The binder covered a mostly helical face of a carrier domain-containing protein from Actinomycetes, where a hydrophobic patch is bordered by acidic side chains and an adjoining loop.

Target sequence: MTAPWDSAFESILRSVLRTLSDAEPLRADLELAAAGLDSMASVELLLMLEETYGVEIPDELLQPVTFATAGSLWQAVSGLPSAEPRA

Starting nanobody (VHH): QWQLVESGGGLVQAGGSLRLSCTASGFTFKDFYLGWYRQTAGNEREWVAFIKSDALKLYADSVKGRFTISRDNAKNTVYLQMNSLKPEDTAVYYCAAYAKGNGSLQHWGQGTPVTVSS

In silico complex, binder last:
């Protein structure tokens, strides 16, 4: 079946997981650290997700379990309300 | 008319410490995530540190345990405390600000040079 996320989420992950080949499926249980998510990639990922989905990821979600797999990250991001406009 | 101004750079002996500051005018740091980068001649800028909040600070492996990023939103200032400096840390250091919810909107300073002598 198709992934639980849209194509934008998949594109973002593939852009920061540079060791993940184009032929490999992006599975929900993919361990992000094993696929190349280092500190620099984590910064890029955070910024791209917030821009693409218009969300601000709250500090309470900044835990290792949230960033463990593609699925856990999607669950956290997809459940967030849109970020409020700044004044 | 946004501006970021770095300061605190200079010449320091290996093993020494330096604290860099970066102050914003024309925008409010609370709406931005902040980072530090460095660059040596002929090379691309290298990421050094990032701060989203007190709960999320990230560092390049080469500086973990030696450098600390912090921010003071009341002063519109971000800091990089650099301890146990090595000659390899010699570079021009730049601060960067990334708009929350719009990571493609970035502001960069002009840089402050740091030289670590052996």
């Amino acid at each position: 079946m198709t992934a639980p996320w849209d194509s934008a989420f998949e594109s973002i992950l593939r852009s920061v997981l540079r060791t993940l080949s184009d032929a490999e499926p992006l599975r929900a249980d993919l361990e992000l650290a094993a696929a190349g998510l280092d500190s620099m990639a984590s910064v890029e990922l955070l910024l791209m997700l917030e821009e693409t989905y218009g969300v601000e990821i709250p500090d309470e979600l900044l835990q290792p379990v949230t960033f463990a797999t593609a699925g856990s990250l999607w669950q956290a991001v997809s459940g967030l309300p849109s970020a409020e406009p700044r004044a | 008319q946004w501006q970021l101004v770095e300061s605190g750079g200079g010449l320091v002996q290996a093993g020494g410490s330096l604290r860099l500051s970066c102050t914003a005018s024309g925008f409010t740091f609370k709406d931005f995530y902040l980072g530090w980068y460095r660059q040596t001649a002929g090379n691309e800028r290298e990421w050094v540190a990032f701060i989203k909040s007190d709960a999320l600070k990230l560092y390049a492996d080469s500086v973990k345990g030696r450098f600390t990023i912090s921010r003071d939103n009341a002063k519109n200032t971000v800091y990089l405390q650099m301890n146990s400096l090595k000659p390899e840390d010699t570079a021009v250091y730049y601060c960067a600000a990334y708009a929350k919810g719009n990571g493609s909107l970035q502001h960069w300073g002009q840089g402050t040079p740091v030289t670590v002598s052996s």

Nothing here was measured: the structures were predicted, and every binding outcome was inferred from them. Residues are numbered sequentially along each chain, without an antibody numbering scheme.

In the starting model, the binder's Y33, W47, F50, L58 and Y98 covered the patch formed by target M40, V43, L46 and L47. Around it, binder Y33, K52, S53 and S104 made polar contacts with the target's E50, E51 and D59. Each mutant was built on, and compared with, the best design up to that point, called the incumbent.

## Mutant 1: Y33K

The binder's Y33, in CDR1, lay against target L47 and hydrogen-bonded to E50. With lysine there, computed binding went down sharply, and no reliable complex emerged. Although lysine complements an acid, it probably could not replace a ring that supplied both packing and a well-placed hydroxyl.

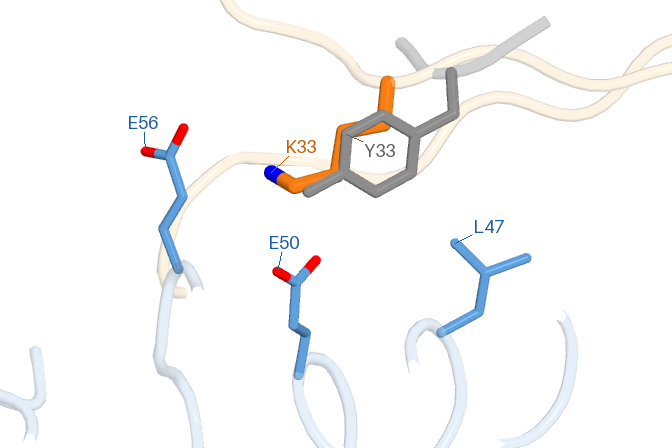
Y33K beside target L47, E50 and E56, with the old side chain gray, the new one orange and target residues blue, as in all close-ups. In every panel, a dashed line is a polar contact in that particular model; only those that persist from model to model count as bonds in the text.

## Mutant 2: D31S/S53F

D31 in CDR1 had no steady target contact, while S53 in CDR2 hydrogen-bonded to target D59. The pair was predicted to be strongly deleterious, leaving the binder's placement uncertain. Trading a small hydrogen-bond donor for a bulky ring is a plausible cause, but the edits were not tested separately.

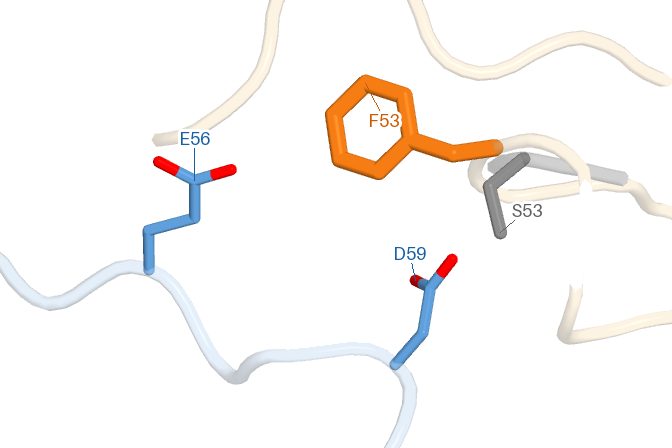
S53F with target E56 and D59.

## Mutant 3: G103P

G103 in CDR3 only grazed target L47 and E51. The proline mutant was predicted to bind better and became the incumbent. Its ring rested against target L47, E50 and E51, probably filling space that glycine left empty while also stiffening the loop.

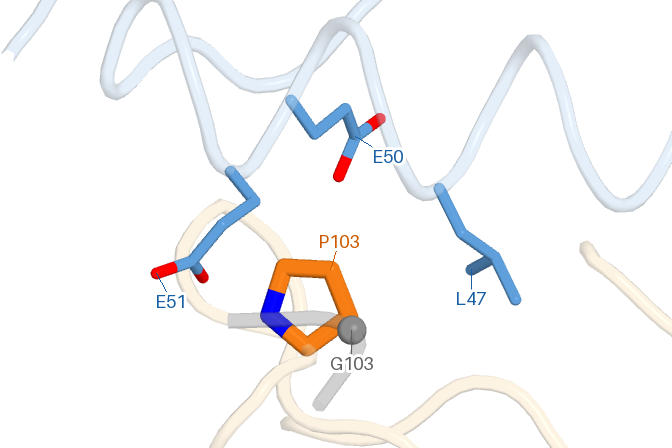
G103P with target L47, E50 and E51.

## Mutant 4: P103H

Histidine replaced the new proline on target L47, E50 and E51, and the mutant underperformed in silico. H103 touched target L47 and M48 and made a backbone hydrogen bond to E51, while binder K52 and K100 gained salt bridges to target E56. However, binder G101 and S104 lost their backbone bonds to target E50 and E51, and binder L58 left target V43. Those losses apparently outweighed the gains.

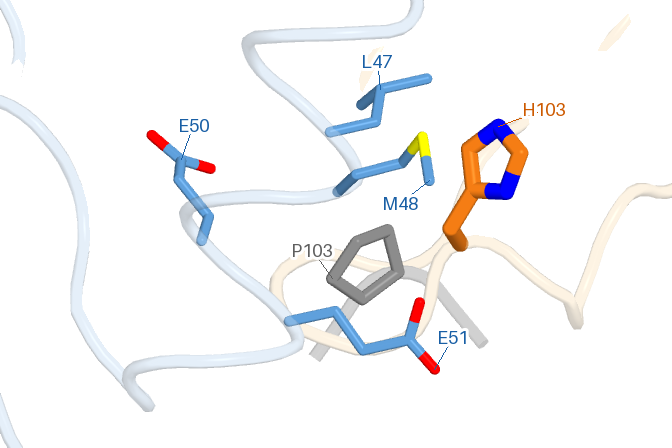
P103H with target L47, M48, E50 and E51.

## Mutant 5: F50V

F50 in CDR2, which sat against target V43 and L46, was shortened to valine. The result was expected to be a much weaker binder and could not be placed with confidence. Valine is hydrophobic too, but probably lacked the reach to cover this part of the helix.

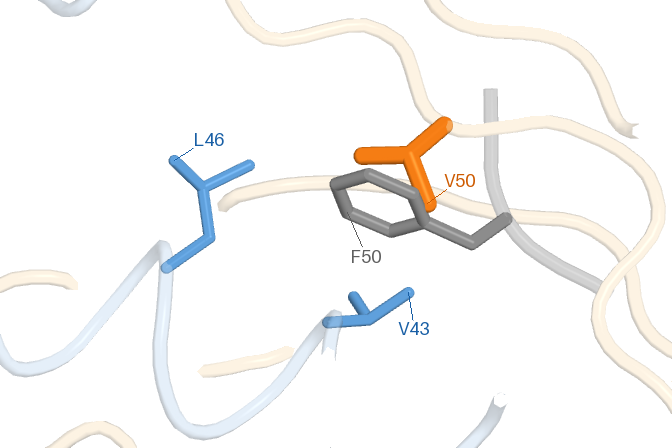
F50V with target V43 and L46.

## Mutant 6: P103A

Alanine took the place of the binder's P103, which contacted target L47, E50 and E51. Computed binding went down. A103 kept only the packing against L47, suggesting that a methyl group supplied too little of proline's surface or backbone restraint.

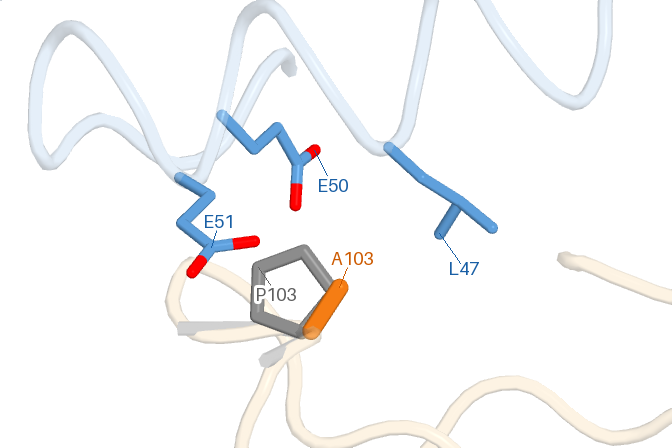
P103A with target L47, E50 and E51.

## Mutant 7: S53T/K100P

Binder S53 hydrogen-bonded to target D59, and K100 in CDR3 leaned on target E56. This mutant was predicted to bind far worse, with no dependable pose. Threonine's extra methyl may have crowded the D59 site, or proline may have bent CDR3 while removing a useful charge; either edit could have been responsible.

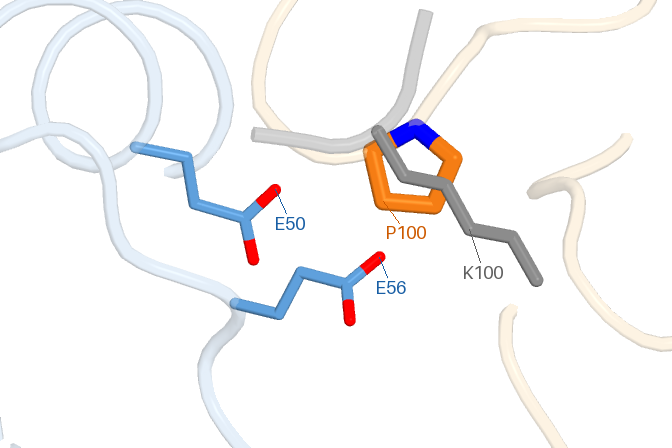
K100P with target E50 and E56.

## Mutant 8: S104D

S104 in CDR3 hydrogen-bonded to target E51 through both backbone and side chain. Aspartate was predicted to be highly deleterious, and the complex became uncertain. The likely problem was a negative charge facing E51 where a donor hydroxyl had been.

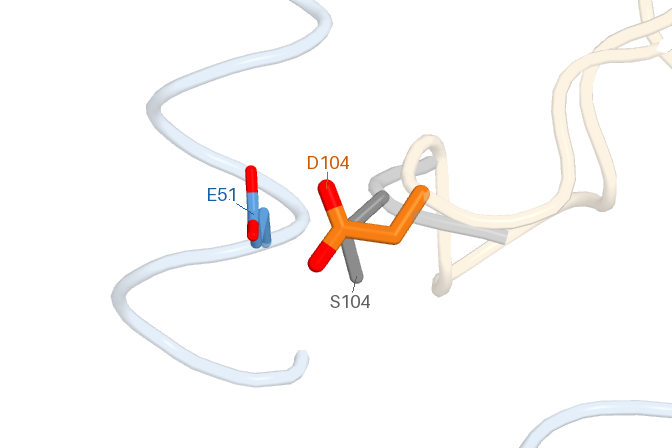
S104D with target E51.

## Mutant 9: P103I

The binder's P103, seated on target L47, E50 and E51, was changed to isoleucine. The mutant underperformed in silico by a wide margin. I103 touched target L47 and made a backbone bond to E51, and binder K52 gained a salt bridge to target E56. Yet binder G101 and S104 lost their backbone bonds, and K100 lost its packing on target E56. Proline's advantage therefore seemed to lie in its shape more than its hydrophobicity.

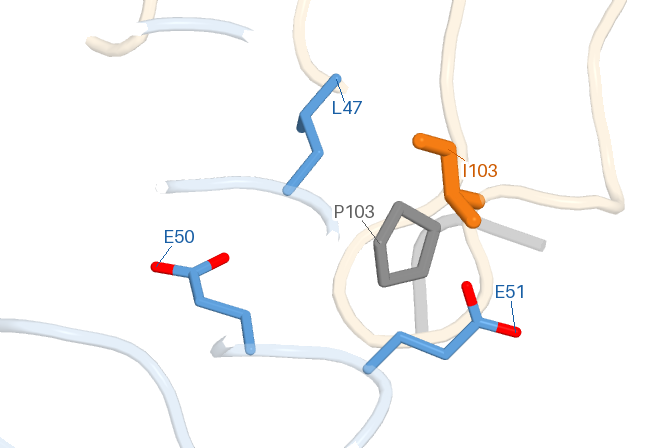
P103I with target L47, E50 and E51.

## Mutant 10: Y33R/L58V

Binder Y33 engaged target L47 and E50, while L58 in CDR2 covered target V43. Computed binding went down steeply, and no trustworthy pose remained. The resemblance to Y33K suggested that a flexible cation was again a poor substitute for tyrosine, though shortening L58 may have contributed.

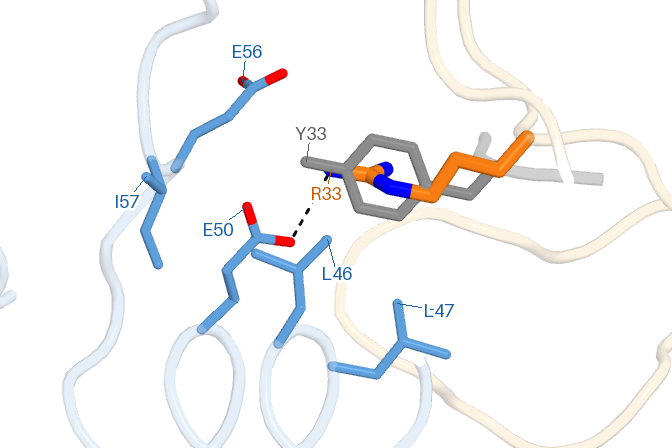
Y33R with target L46, L47, E50, E56 and I57.

## Mutant 11: S104Y

Tyrosine replaced binder S104, the hydrogen-bonding partner of target E51. This design was expected to be a far weaker binder, and its position on the target was unresolved. Tyrosine retains a hydroxyl, but at the end of a large ring that probably could not reproduce serine's close approach.

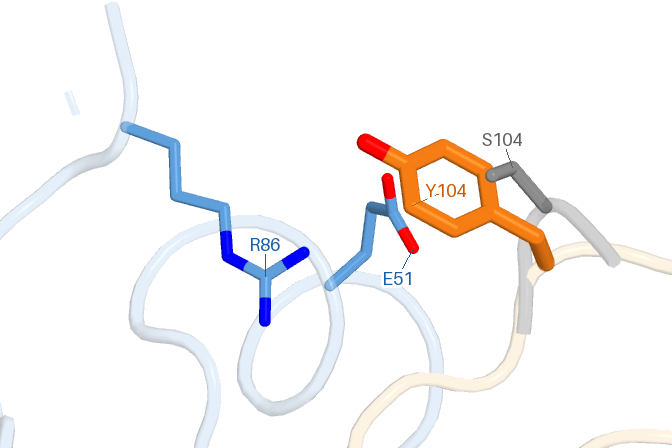
S104Y laid onto the incumbent's pose, with target E51 and R86.

## Mutant 12: Y98F

Y98 in CDR3 rested on target L47, and the edit removed only its hydroxyl. The mutant outperformed the incumbent in silico, so F98 was carried forward with P103. The ring still lay on L47, so the contacts did not explain the gain. Phenylalanine may simply have been easier to bury beside a leucine.

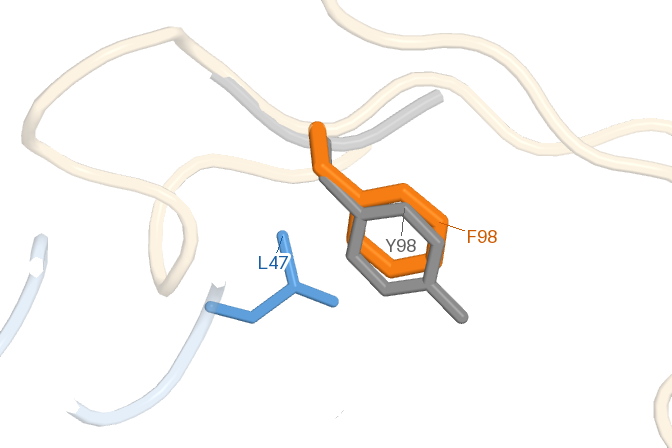
Y98F with target L47.

## Mutant 13: F50Y

Binder F50 now spanned target V43, L46 and L47. Adding a hydroxyl was predicted to be severely deleterious and left no convincing complex. A polar group among these aliphatic side chains would probably shed water without finding a hydrogen-bond partner, and might also crowd them.

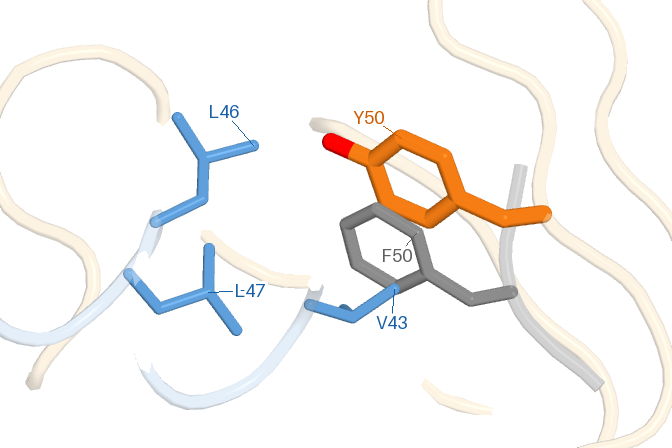
F50Y with target V43, L46 and L47.

## Mutant 14: L58T/G101R

Binder L58 contacted target V43, and the backbone of G101 in CDR3 hydrogen-bonded to target E50 and R86. Together the edits were predicted to be neutral, and the incumbent stayed. T58 only brushed V43. R101 kept the E50 bond, lost the one to R86 and lay along target G54, V55 and E56, while binder K100 gained a salt bridge to E56. Gains and losses may have cancelled, or both edits may have mattered little.

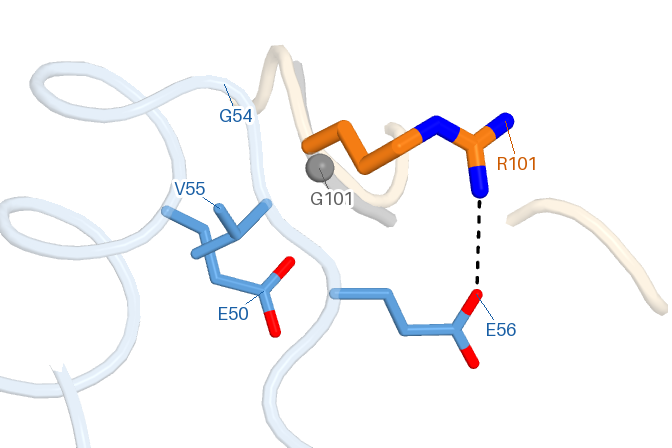
G101R with target E50, G54, V55 and E56.

## Mutant 15: F50M

Methionine replaced the binder's F50 ring over target V43, L46 and L47. The mutant was predicted to bind much worse. M50 reached only V43, and binder K52 lost its packing on target L46 while gaining a salt bridge to target E56. Alongside the valine and tyrosine results, this pointed to a need for a broad, wholly nonpolar ring.

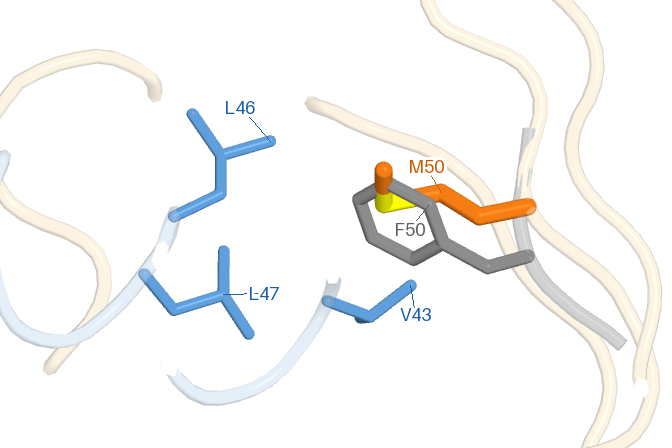
F50M with target V43, L46 and L47.

## Mutant 16: G101R/N102R

In CDR3, G101 made backbone bonds to target E50 and R86, and N102 also hydrogen-bonded to R86. With arginine at both positions, computed binding went up, and this mutant became the incumbent. R101 again held target E50 and lay along G54, V55 and E56, and binder K100 formed its salt bridge to E56. R102 sat near the like-charged target R86, which hardly explained a gain. Broader loop contact and more positive charge near an acidic surface may have helped, but neither edit was tested alone.

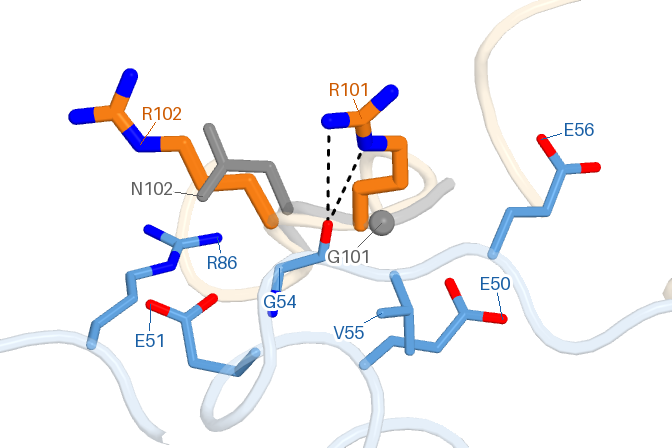
G101R/N102R with target E50, E51, G54, V55, E56 and R86.

## Mutant 17: S104H

Binder S104, still bonded to target E51 through backbone and side chain, was changed to histidine. The mutant was expected to be a weaker binder. H104 preserved those bonds and added packing on E51, so the contacts gave no clear cause. The larger ring may have carried a cost in strain or desolvation.

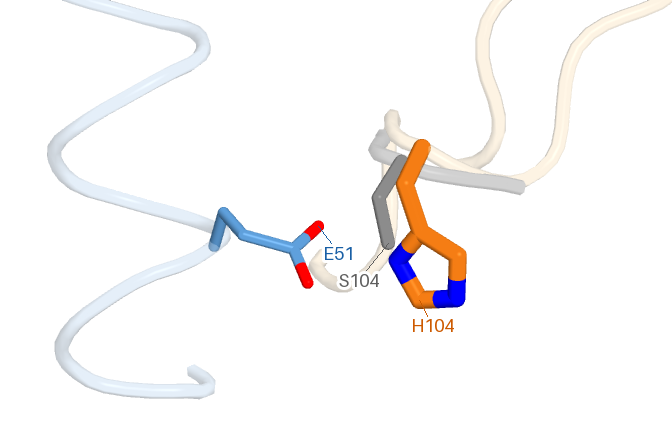
S104H with target E51.

## Mutant 18: A55V

A55 in CDR2 made only glancing contact with target D59. Valine left computed binding about level and was not kept. It too scarcely reached D59, consistent with a position at the edge of the interface.

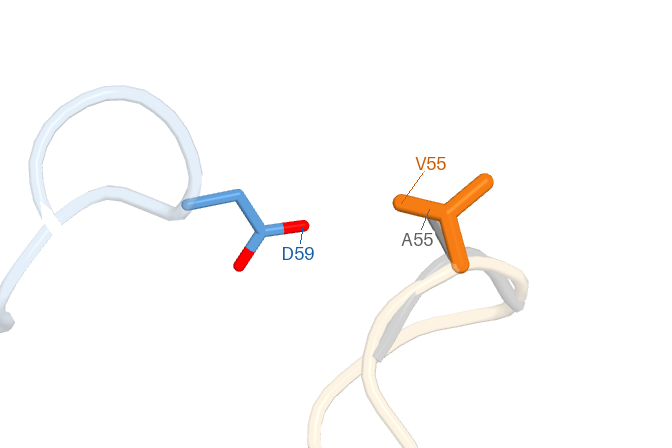
A55V with target D59.

## The resulting design

The best design was mutant 16, which carried Y98F/G101R/N102R/G103P relative to the start. It was predicted to bind far better than the starting nanobody, with moderate confidence in the modelled interface.

Final sequence: QWQLVESGGGLVQAGGSLRLSCTASGFTFKDFYLGWYRQTAGNEREWVAFIKSDALKLYADSVKGRFTISRDNAKNTVYLQMNSLKPEDTAVYYCAAFAKRRPSLQHWGQGTPVTVSS

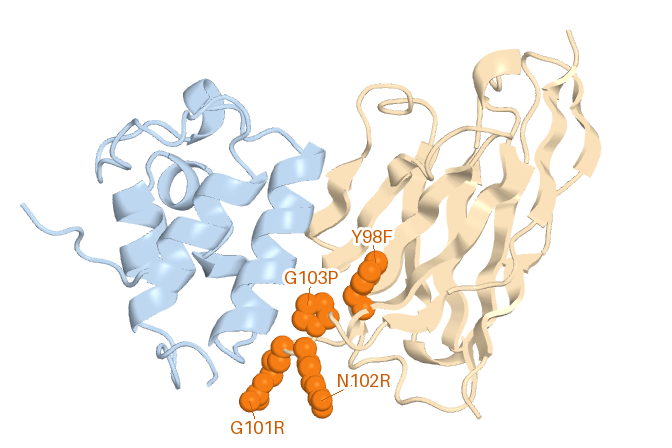
The whole final complex, with the target pale blue, the binder pale orange and side chains that differ from the start as orange spheres.

## What the predictions favored

Over the target's V43, L46 and L47, the predictions favored aromatic binder residues: phenylalanine at 50 and 98, and tyrosine at 33, where the hydroxyl could reach target E50. Binder W47 and L58 extended this cover, although W47 was never varied and L58 never alone.

Along the acidic border, the preferred binder had small donors, S53 for target D59 and S104 for target E51, with proline at 103 fitted against the helix. Binder K52 and K100 paired with target D59 and E56, and arginines at 101 and 102 were favored as a pair.

The predictions argued against a smaller, more flexible or more polar side chain at binder position 50, a cation at 33, an acid or a bulky ring at 104, and replacing P103. Extra salt bridges did not rescue computed binding when central packing or the backbone hydrogen bonds of CDR3 were lost.